Nanobody variants against a DUF2059 domain-containing protein

The site on this DUF2059 domain-containing protein, from candidate-phyla bacteria, posed a problem of mixed chemistry. Its helices displayed aromatic and aliphatic side chains among acidic ones, so a binder had to cover nonpolar surface without stranding carboxylates away from water or a polar partner. All structures and outcomes were computed rather than measured, with each effect judged by comparing the scores of predicted interfaces.

Target sequence: MPTKNNDAHLDEMQEEDFLNYLLVEAGFNPEEDDFDQLKAELEPLLMDTIMTKVFEALSDSQREEVMKLFDAGKEAEALAKIEKMIPDYDNFLADVFQQFGDDYLANMELPE

Starting nanobody (VHH): QLQLQESGPGLVKPSETLSLTCTVSGGSSVTSDQAWGWIRQPPGKGLEWIGHIFYGFYTRYNPSLENRVTISVDTSKNQFSLKLSSVTAADTAVYYCARTVIRNREADHRGQGTLVTVSS

Structure prediction before any mutation:
Amino acid sequence: MPTKNNDAHLDEMQEEDFLNYLLVEAGFNPEEDDFDQLKAELEPLLMDTIMTKVFEALSDSQREEVMKLFDAGKEAEALAKIEKMIPDYDNFLADVFQQFGDDYLANMELPE
Amino acid sequence: QLQLQESGPGLVKPSETLSLTCTVSGGSSVTSDQAWGWIRQPPGKGLEWIGHIFYGFYTRYNPSLENRVTISVDTSKNQFSLKLSSVTAADTAVYYCARTVIRNREADHRGQGTLVTVSS
């Protein structure tokens, strides 16, 4: 899935720091819990959420174009196309991250 | 050395919007991997966390205030701001900007504070 390059608000380091932040907000302790494993479990969920929101925002013809690139193994080209197809992409991603984080933390706040 | 400086009006009329700015200096960026936030202390009461912004985009707010609070950044000036809408006398407090320890929302660095009075 995406390499997370060229996100104006979010690059690979920002995403990793965001996931660390969510885990701490949820009550995990980096000195006691395996953050590498927890992030490895969260990252695919975040990526699925991003791609779901992207495909919802694209037109039918845009989805077809992007899917052809993915099917051809041209992942970097597909991601670059997506960035150009979605208006104000940086804010789009920030909103997706905000919703993902809010949903994650709300689920973790459900009582024991 | 990290320094935080609050600025903004000290008097706000009821029903209006309280607006404060924090200027961050000393090498730290408001878009770094830190949380930057606001706390307040009403007269005769303890400190109350208002909210923070993480990495310049992700916000968390005190649930009791969240419908009235916006925290944002201005990266070009290395500032972050507080807007609190529809204020009442209960919002009179000393307001502090702070770098917030995420886990417990305590300030590890804090400005000197600015008194904001809500009065007719």

Residues were numbered sequentially along each chain, not by an antibody scheme. In the starting model, the binder's CDR2 lay across target F18, Y21 and the helix from A94 to L105, CDR1 approached target D17, and CDR3 sat by target V24 and E25. Each round was built on and compared with the current lead, initially this starting design.

Round 1. F57I+Y58W changed neighbouring CDR2 aromatics. Binder F57 had rested on target F18, A94 and F97, while binder Y58 had lain against F18, Y21, Q98 and G101 and hydrogen-bonded to the side chain and backbone of D102. The variant heavily underperformed the start in silico. No reliable binding geometry emerged, and the cost could not be divided between the two substitutions.

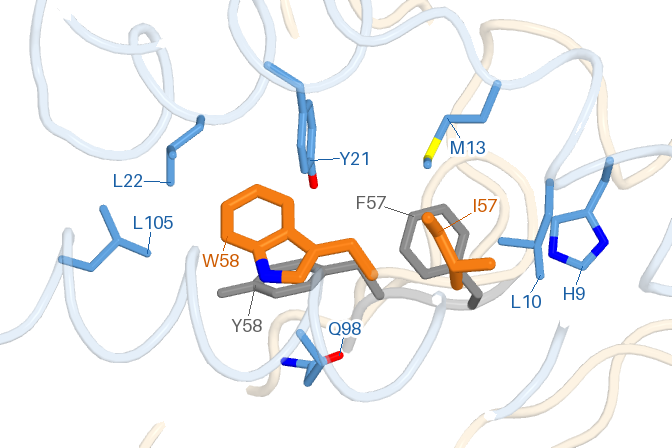
F57I+Y58W near target Y21, L22, Q98 and L105, with old side chains in gray, new ones in orange and target residues in blue. The close-ups each come from a single predicted structure, whose polar contacts are dashed; the text follows the consensus of the predictions, so the two can differ.

Round 2. Y58V alone put a short, branched side chain in place of the tyrosine that had reached from target F18 and Y21 to D102. It was predicted to be severely damaging, and the nanobody could not be placed with confidence. Valine lacks both the ring and the hydroxyl, which suggested that the interface depended on tyrosine's packing, its hydrogen bonds or both.

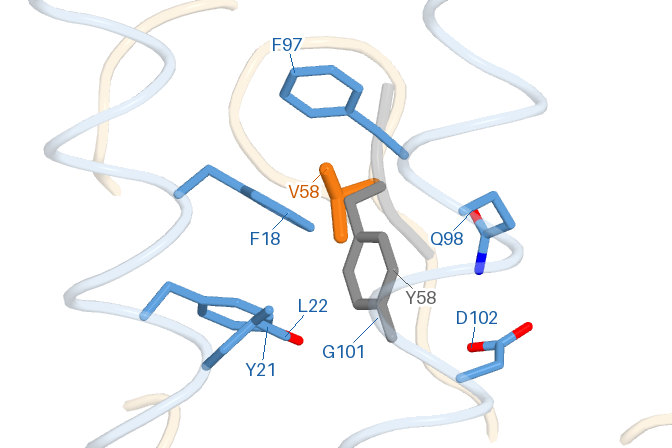
Y58V overlaid on the earlier design's pose, with target F18, Y21, Q98, G101 and D102.

Round 3. F54L+F57R replaced two CDR2 phenylalanines, the first of which had touched target D17 and Y21, the second F18, A94 and F97. The pair was far inferior by the score, and the start remained the current lead. There was no trustworthy pose to inspect. Losing flat rings and bringing a charge to a nonpolar patch were both plausible causes.

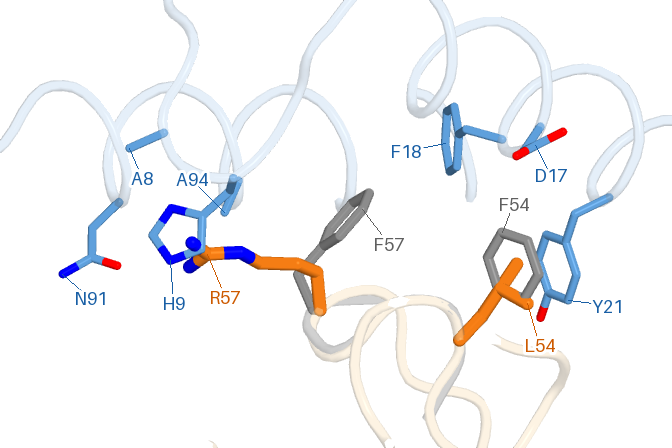
F54L+F57R overlaid on the earlier design's pose, with target D17, F18, Y21 and A94.

Round 4. R103G removed a CDR3 side chain that had leaned on target V24. The variant outperformed the start in silico by a wide margin and became the current lead. The backbone of G103 hydrogen-bonded to target E25, and binder Y58 gained a hydrogen bond to the backbone of target G101. Glycine probably let the loop adopt a closer-fitting shape, which appeared to be worth more here than a positive charge near an acidic surface.

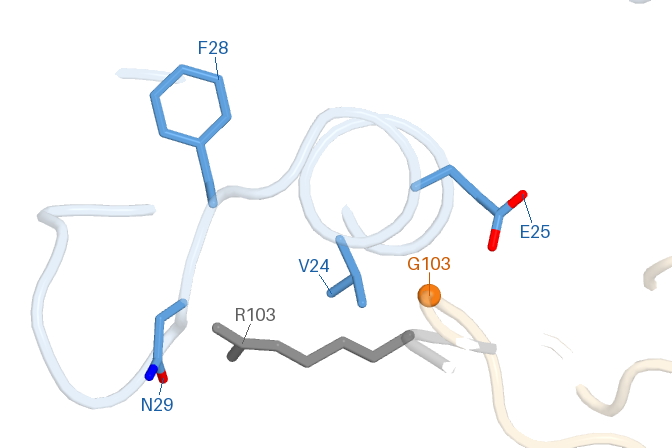
R103G with target V24, E25, F28 and N29.

Round 5. F54V+Y58R was made on the G103 background. Binder F54 had covered target D17 and Y21, and Y58 had combined ring packing with hydrogen bonds to target G101 and D102. The result was much inferior by the score and gave no dependable pose. Although arginine could in principle pair with D102, that evidently did not compensate for removing both aromatics.

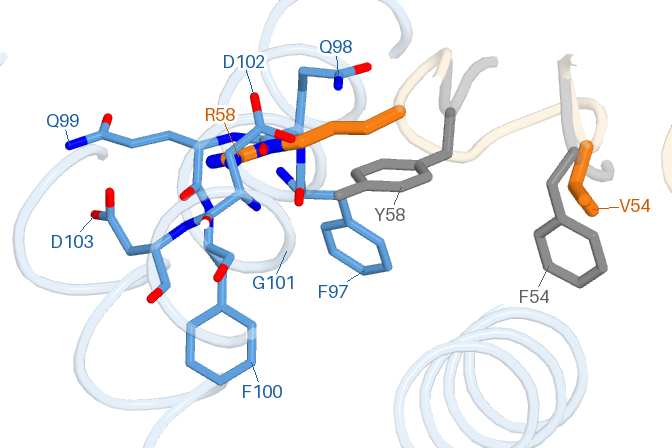
F54V+Y58R overlaid on the earlier design's pose, with target F97, Q98, G101 and D102.

Round 6. D33G+F57R altered a CDR1 aspartate that had pressed against the like-charged target D17, along with the ring on target F18, A94 and F97. This variant underperformed the current lead in silico. G33 held no stable contact, and R57 only grazed target D11, D90, N91, A94 and Q98. The binder shifted, bringing its T31 onto target L10 and its F54 and Y55 onto M13, while Y55 left Q14. Any relief of charge repulsion was presumably outweighed by lost packing.

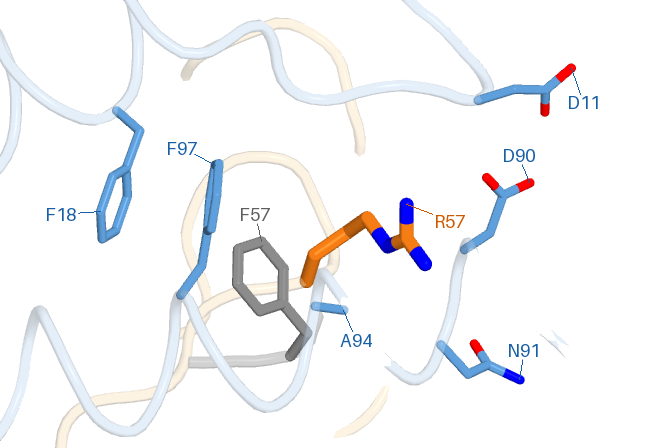
F57R with target D11, F18, D90, N91, A94 and F97.

Round 7. Y55H+Y58Q exchanged two CDR2 tyrosines for smaller polar residues. Y55 had lain along target Q14 and D17, and Y58 had spanned the target helices bearing Y21 and D102. The change was predicted to be highly damaging, and the complex was too uncertain to interpret. As with valine, loss of the ring at 58 could have been enough, leaving the effect of H55 unknown.

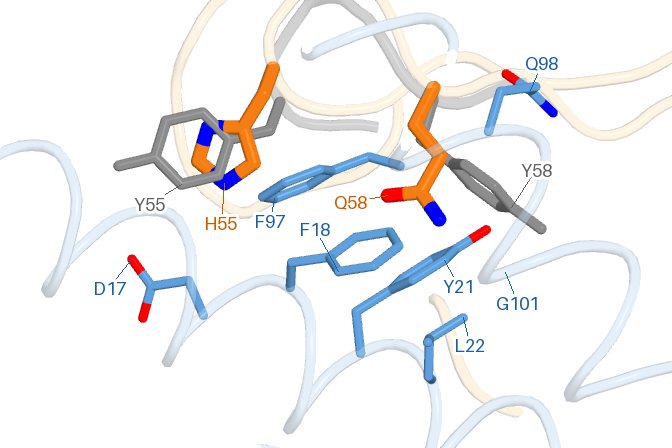
Y55H+Y58Q overlaid on the earlier design's pose, with target D17, F18, Y21 and Q98.

Round 8. F57I+G103Y changed the binder's contact with target F18, A94 and F97, together with the glycine whose backbone bonded to target E25. By the score it was far inferior to the current lead. No convincing pose was obtained. Isoleucine may have covered the patch poorly, and tyrosine may have hindered the loop shape that glycine allowed.

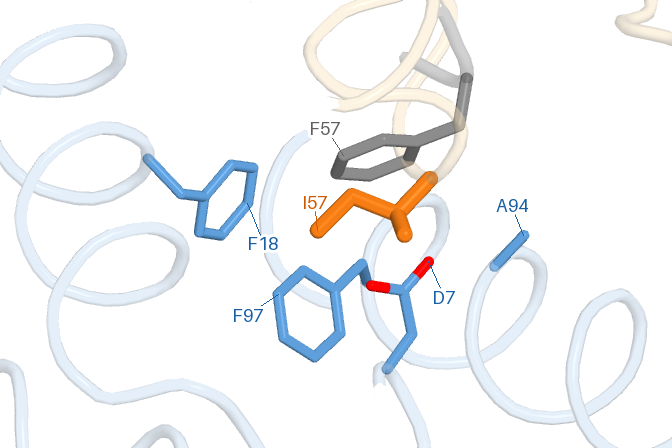
F57I with target D7, F18, A94 and F97.

Round 9. D33N+Y58N neutralized the binder aspartate beside target D17 and shortened the residue that had hydrogen-bonded to target G101 and D102. The variant strongly underperformed in silico, with its placement unresolved. The result matched the other replacements of Y58, so it said little about the value of removing the charge at 33.

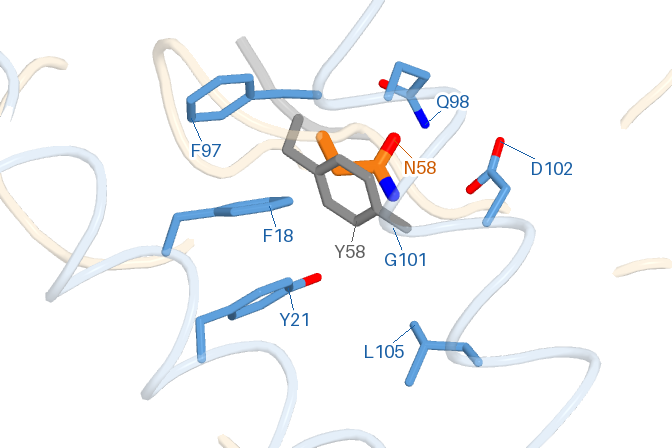
Y58N overlaid on the earlier design's pose, with target F18, Y21, G101, D102 and L105.

Round 10. D33G+I102L removed the side chain next to target D17 and moved the branch point of a CDR3 residue that had contacted target Y21, V24 and E25. The combination was predicted to be very damaging. G33 again had no lasting partner, and L102 retained only Y21. Leucine's shape seemed a poorer match for this helix face, although glycine could also have loosened CDR1.

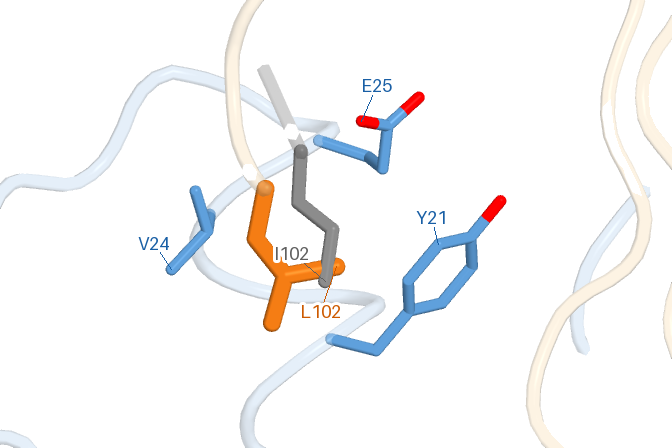
I102L with target Y21, V24 and E25.

Round 11. H52V+I102L involved two binder residues that met target Y21: H52 of CDR2 through a hydrogen bond, and I102 through packing that extended to V24 and E25. The variant proved greatly inferior by the score, and no credible complex was modelled. Valine's side chain cannot hydrogen-bond, a loss that may have compounded a poor fit of leucine.

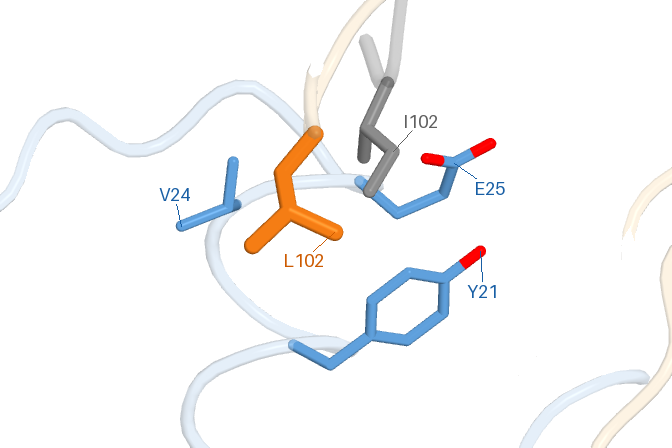
I102L beside target Y21, V24 and E25.

Round 12. F57R+G103K placed positive charges where the binder had met target F18, A94 and F97 with a ring and target E25 with its backbone. It underperformed markedly in silico. R57 touched A94 and formed a salt bridge with target D95, whereas K103 merely brushed V24 and N29. Binder H52 and R60 gained contacts with E25, but Y58 lost target G101 while picking up A94, and D33 came off D17. The new ion pair apparently could not replace aromatic packing and backbone hydrogen bonds.

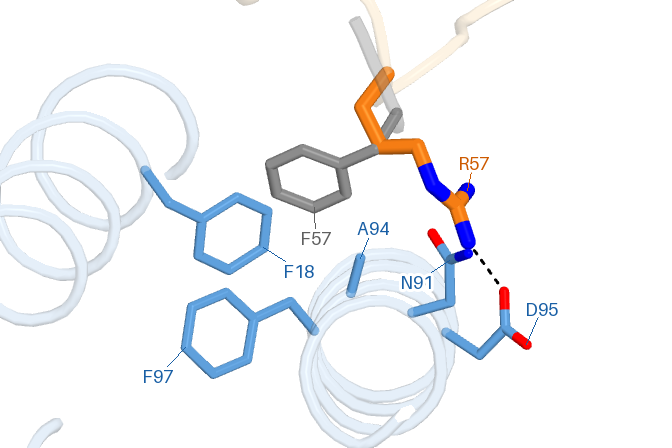
F57R with target F18, N91, A94, D95 and F97.

Round 13. T100I+R105H lay within CDR3, where T100 had made no persistent target contact and R105 had formed a salt bridge with target E25. The pair was predicted to be advantageous and joined G103 in the current lead. H105 hydrogen-bonded to E25, while I100 still had no regular partner on the target. The compact histidine may have suited E25 better, or isoleucine may have steadied the loop, but neither was tested alone.

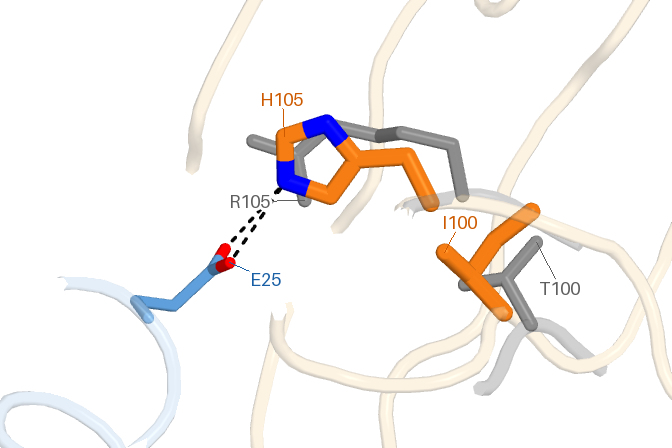
T100I+R105H with target E25.

Round 14. G56P+H105R changed a CDR2 glycine with no consistent target contact and restored arginine where histidine had bonded to target E25. The design was far inferior by the score. P56 skimmed target Q14, binder Y55 lost its hold on Q14 and D17, and R105 did not recover its salt bridge. Proline probably distorted the CDR2 turn, though the lost bond to E25 may also have mattered.

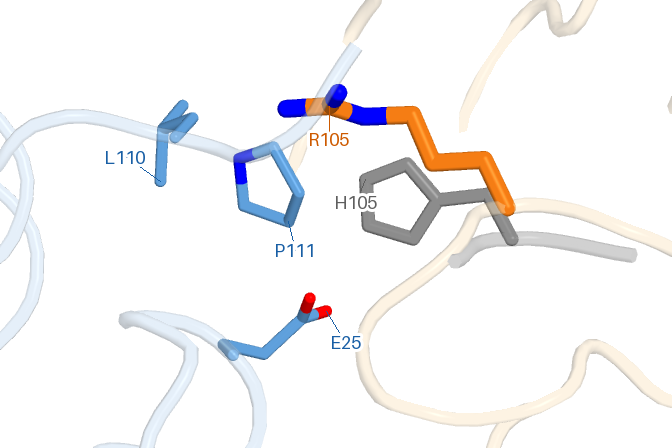
H105R with target E25, L110 and P111.

Round 15. H52L+F57I introduced aliphatic side chains in place of the histidine bonded to target Y21 and the phenylalanine on target F18, A94 and F97. In silico, the variant underperformed the current lead. In a shifted pose, L52 lay against Y21 without the hydrogen bond, and I57 reached only A94. Binder R60 and H105 settled against target E25, while Y58 lost its bond to the target G101 backbone. Hydrophobicity alone seemed insufficient, with isoleucine too short to reach the target's rings.

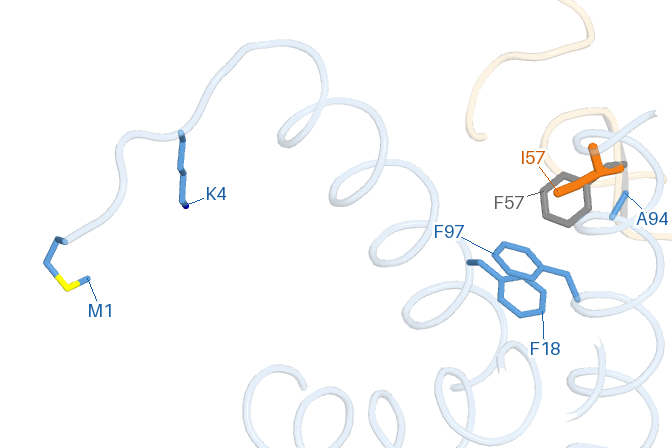
F57I with target F18, A94 and F97.

Round 16. Y55N+I102P replaced a tyrosine that had touched target Q14 and D17, hydrogen-bonding to the latter, and the isoleucine on target Y21, V24 and E25. The variant was superior by the score, and both substitutions were carried forward. N55 made only glancing contact with Q14, and P102 kept Y21 and V24. Packing spread elsewhere, with binder F54 reaching target F18, Y58 reaching F97 and H105 resting on E25. Proline may have fixed CDR3 in a useful shape, or the smaller residue at 55 may have let CDR2 sit closer.

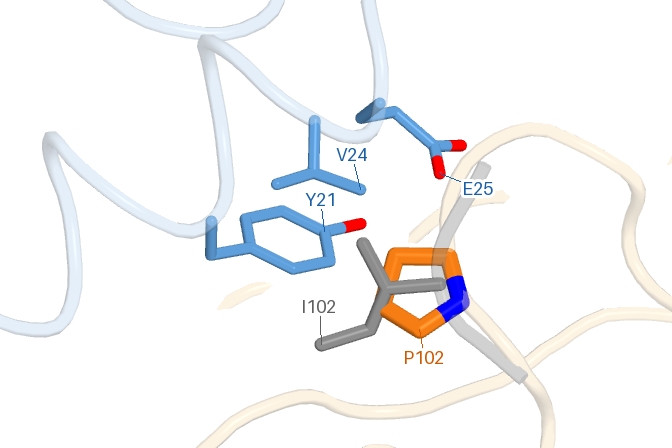
I102P with target Y21, V24 and E25.

Round 17. F54R+F57L changed two binder rings, which by then covered target D17, F18 and Y21 and target L10, F18, A94 and F97, respectively. The substitutions were predicted to be severely damaging and were not kept. No pose was firm enough to explain this, but removing both rings from around F18 was a likely cause.

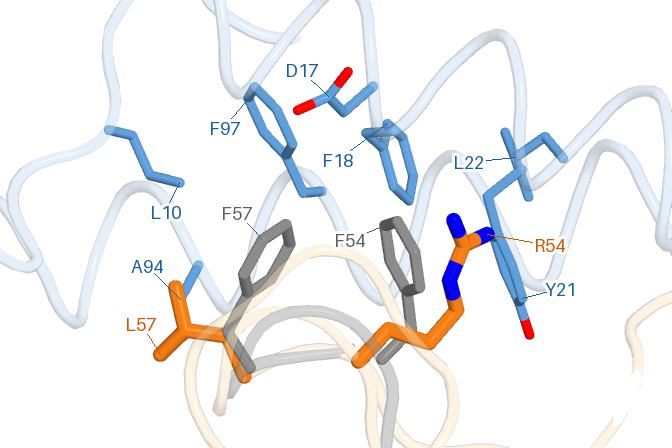
F54R+F57L overlaid on the earlier design's pose, with target L10, D17, F18, Y21, A94 and F97.

The best design overall was that of round 16, carrying Y55N+T100I+I102P+R103G+R105H. It far outperformed the start in silico, and its interface was predicted with confidence.

Final sequence: QLQLQESGPGLVKPSETLSLTCTVSGGSSVTSDQAWGWIRQPPGKGLEWIGHIFNGFYTRYNPSLENRVTISVDTSKNQFSLKLSSVTAADTAVYYCARIVPGNHEADHRGQGTLVTVSS

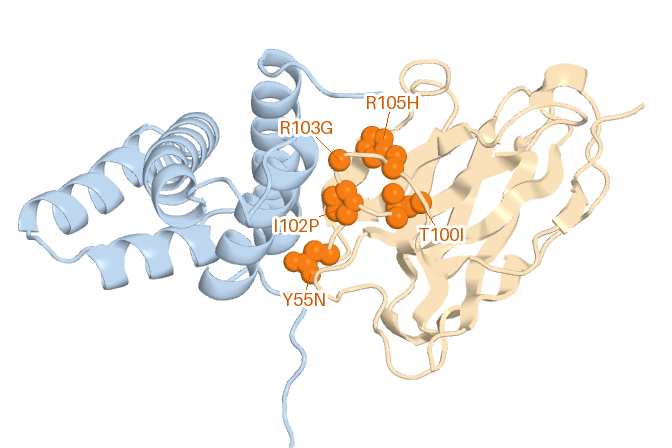
The whole final complex, with the target in pale blue, the binder in pale orange and side chains that differ from the start as orange spheres.

The predictions favored an aromatic CDR2 core, with binder F54, F57 and Y58 gathered around target F18 and extending to Y21 and F97. The evidence was most direct for Y58, which paired ring packing with hydrogen bonds to target G101 and D102; F54 and F57 were changed only alongside other residues. Polar contacts bordered this core: binder H52 bonded to target Y21, and binder T59 and R60, neither of them varied, engaged Q98 and E25. Binder D33 stayed near target D17 despite their like charges, and its replacement was never tested alone.

In CDR3, the predictions favored glycine at 103, offering its backbone to target E25. Proline at 102 against target Y21 and V24, and histidine at 105 against E25, were favored as parts of pairs, together with asparagine at 55 and isoleucine at 100, respectively. The changes to avoid, at least in the combinations tried, were any replacement of the core aromatics, aliphatic residues at 52, proline at 56, leucine at 102 and large side chains at 103. Acidic as the target was, the models rewarded close aromatic packing and well-placed hydrogen bonds over added positive charge.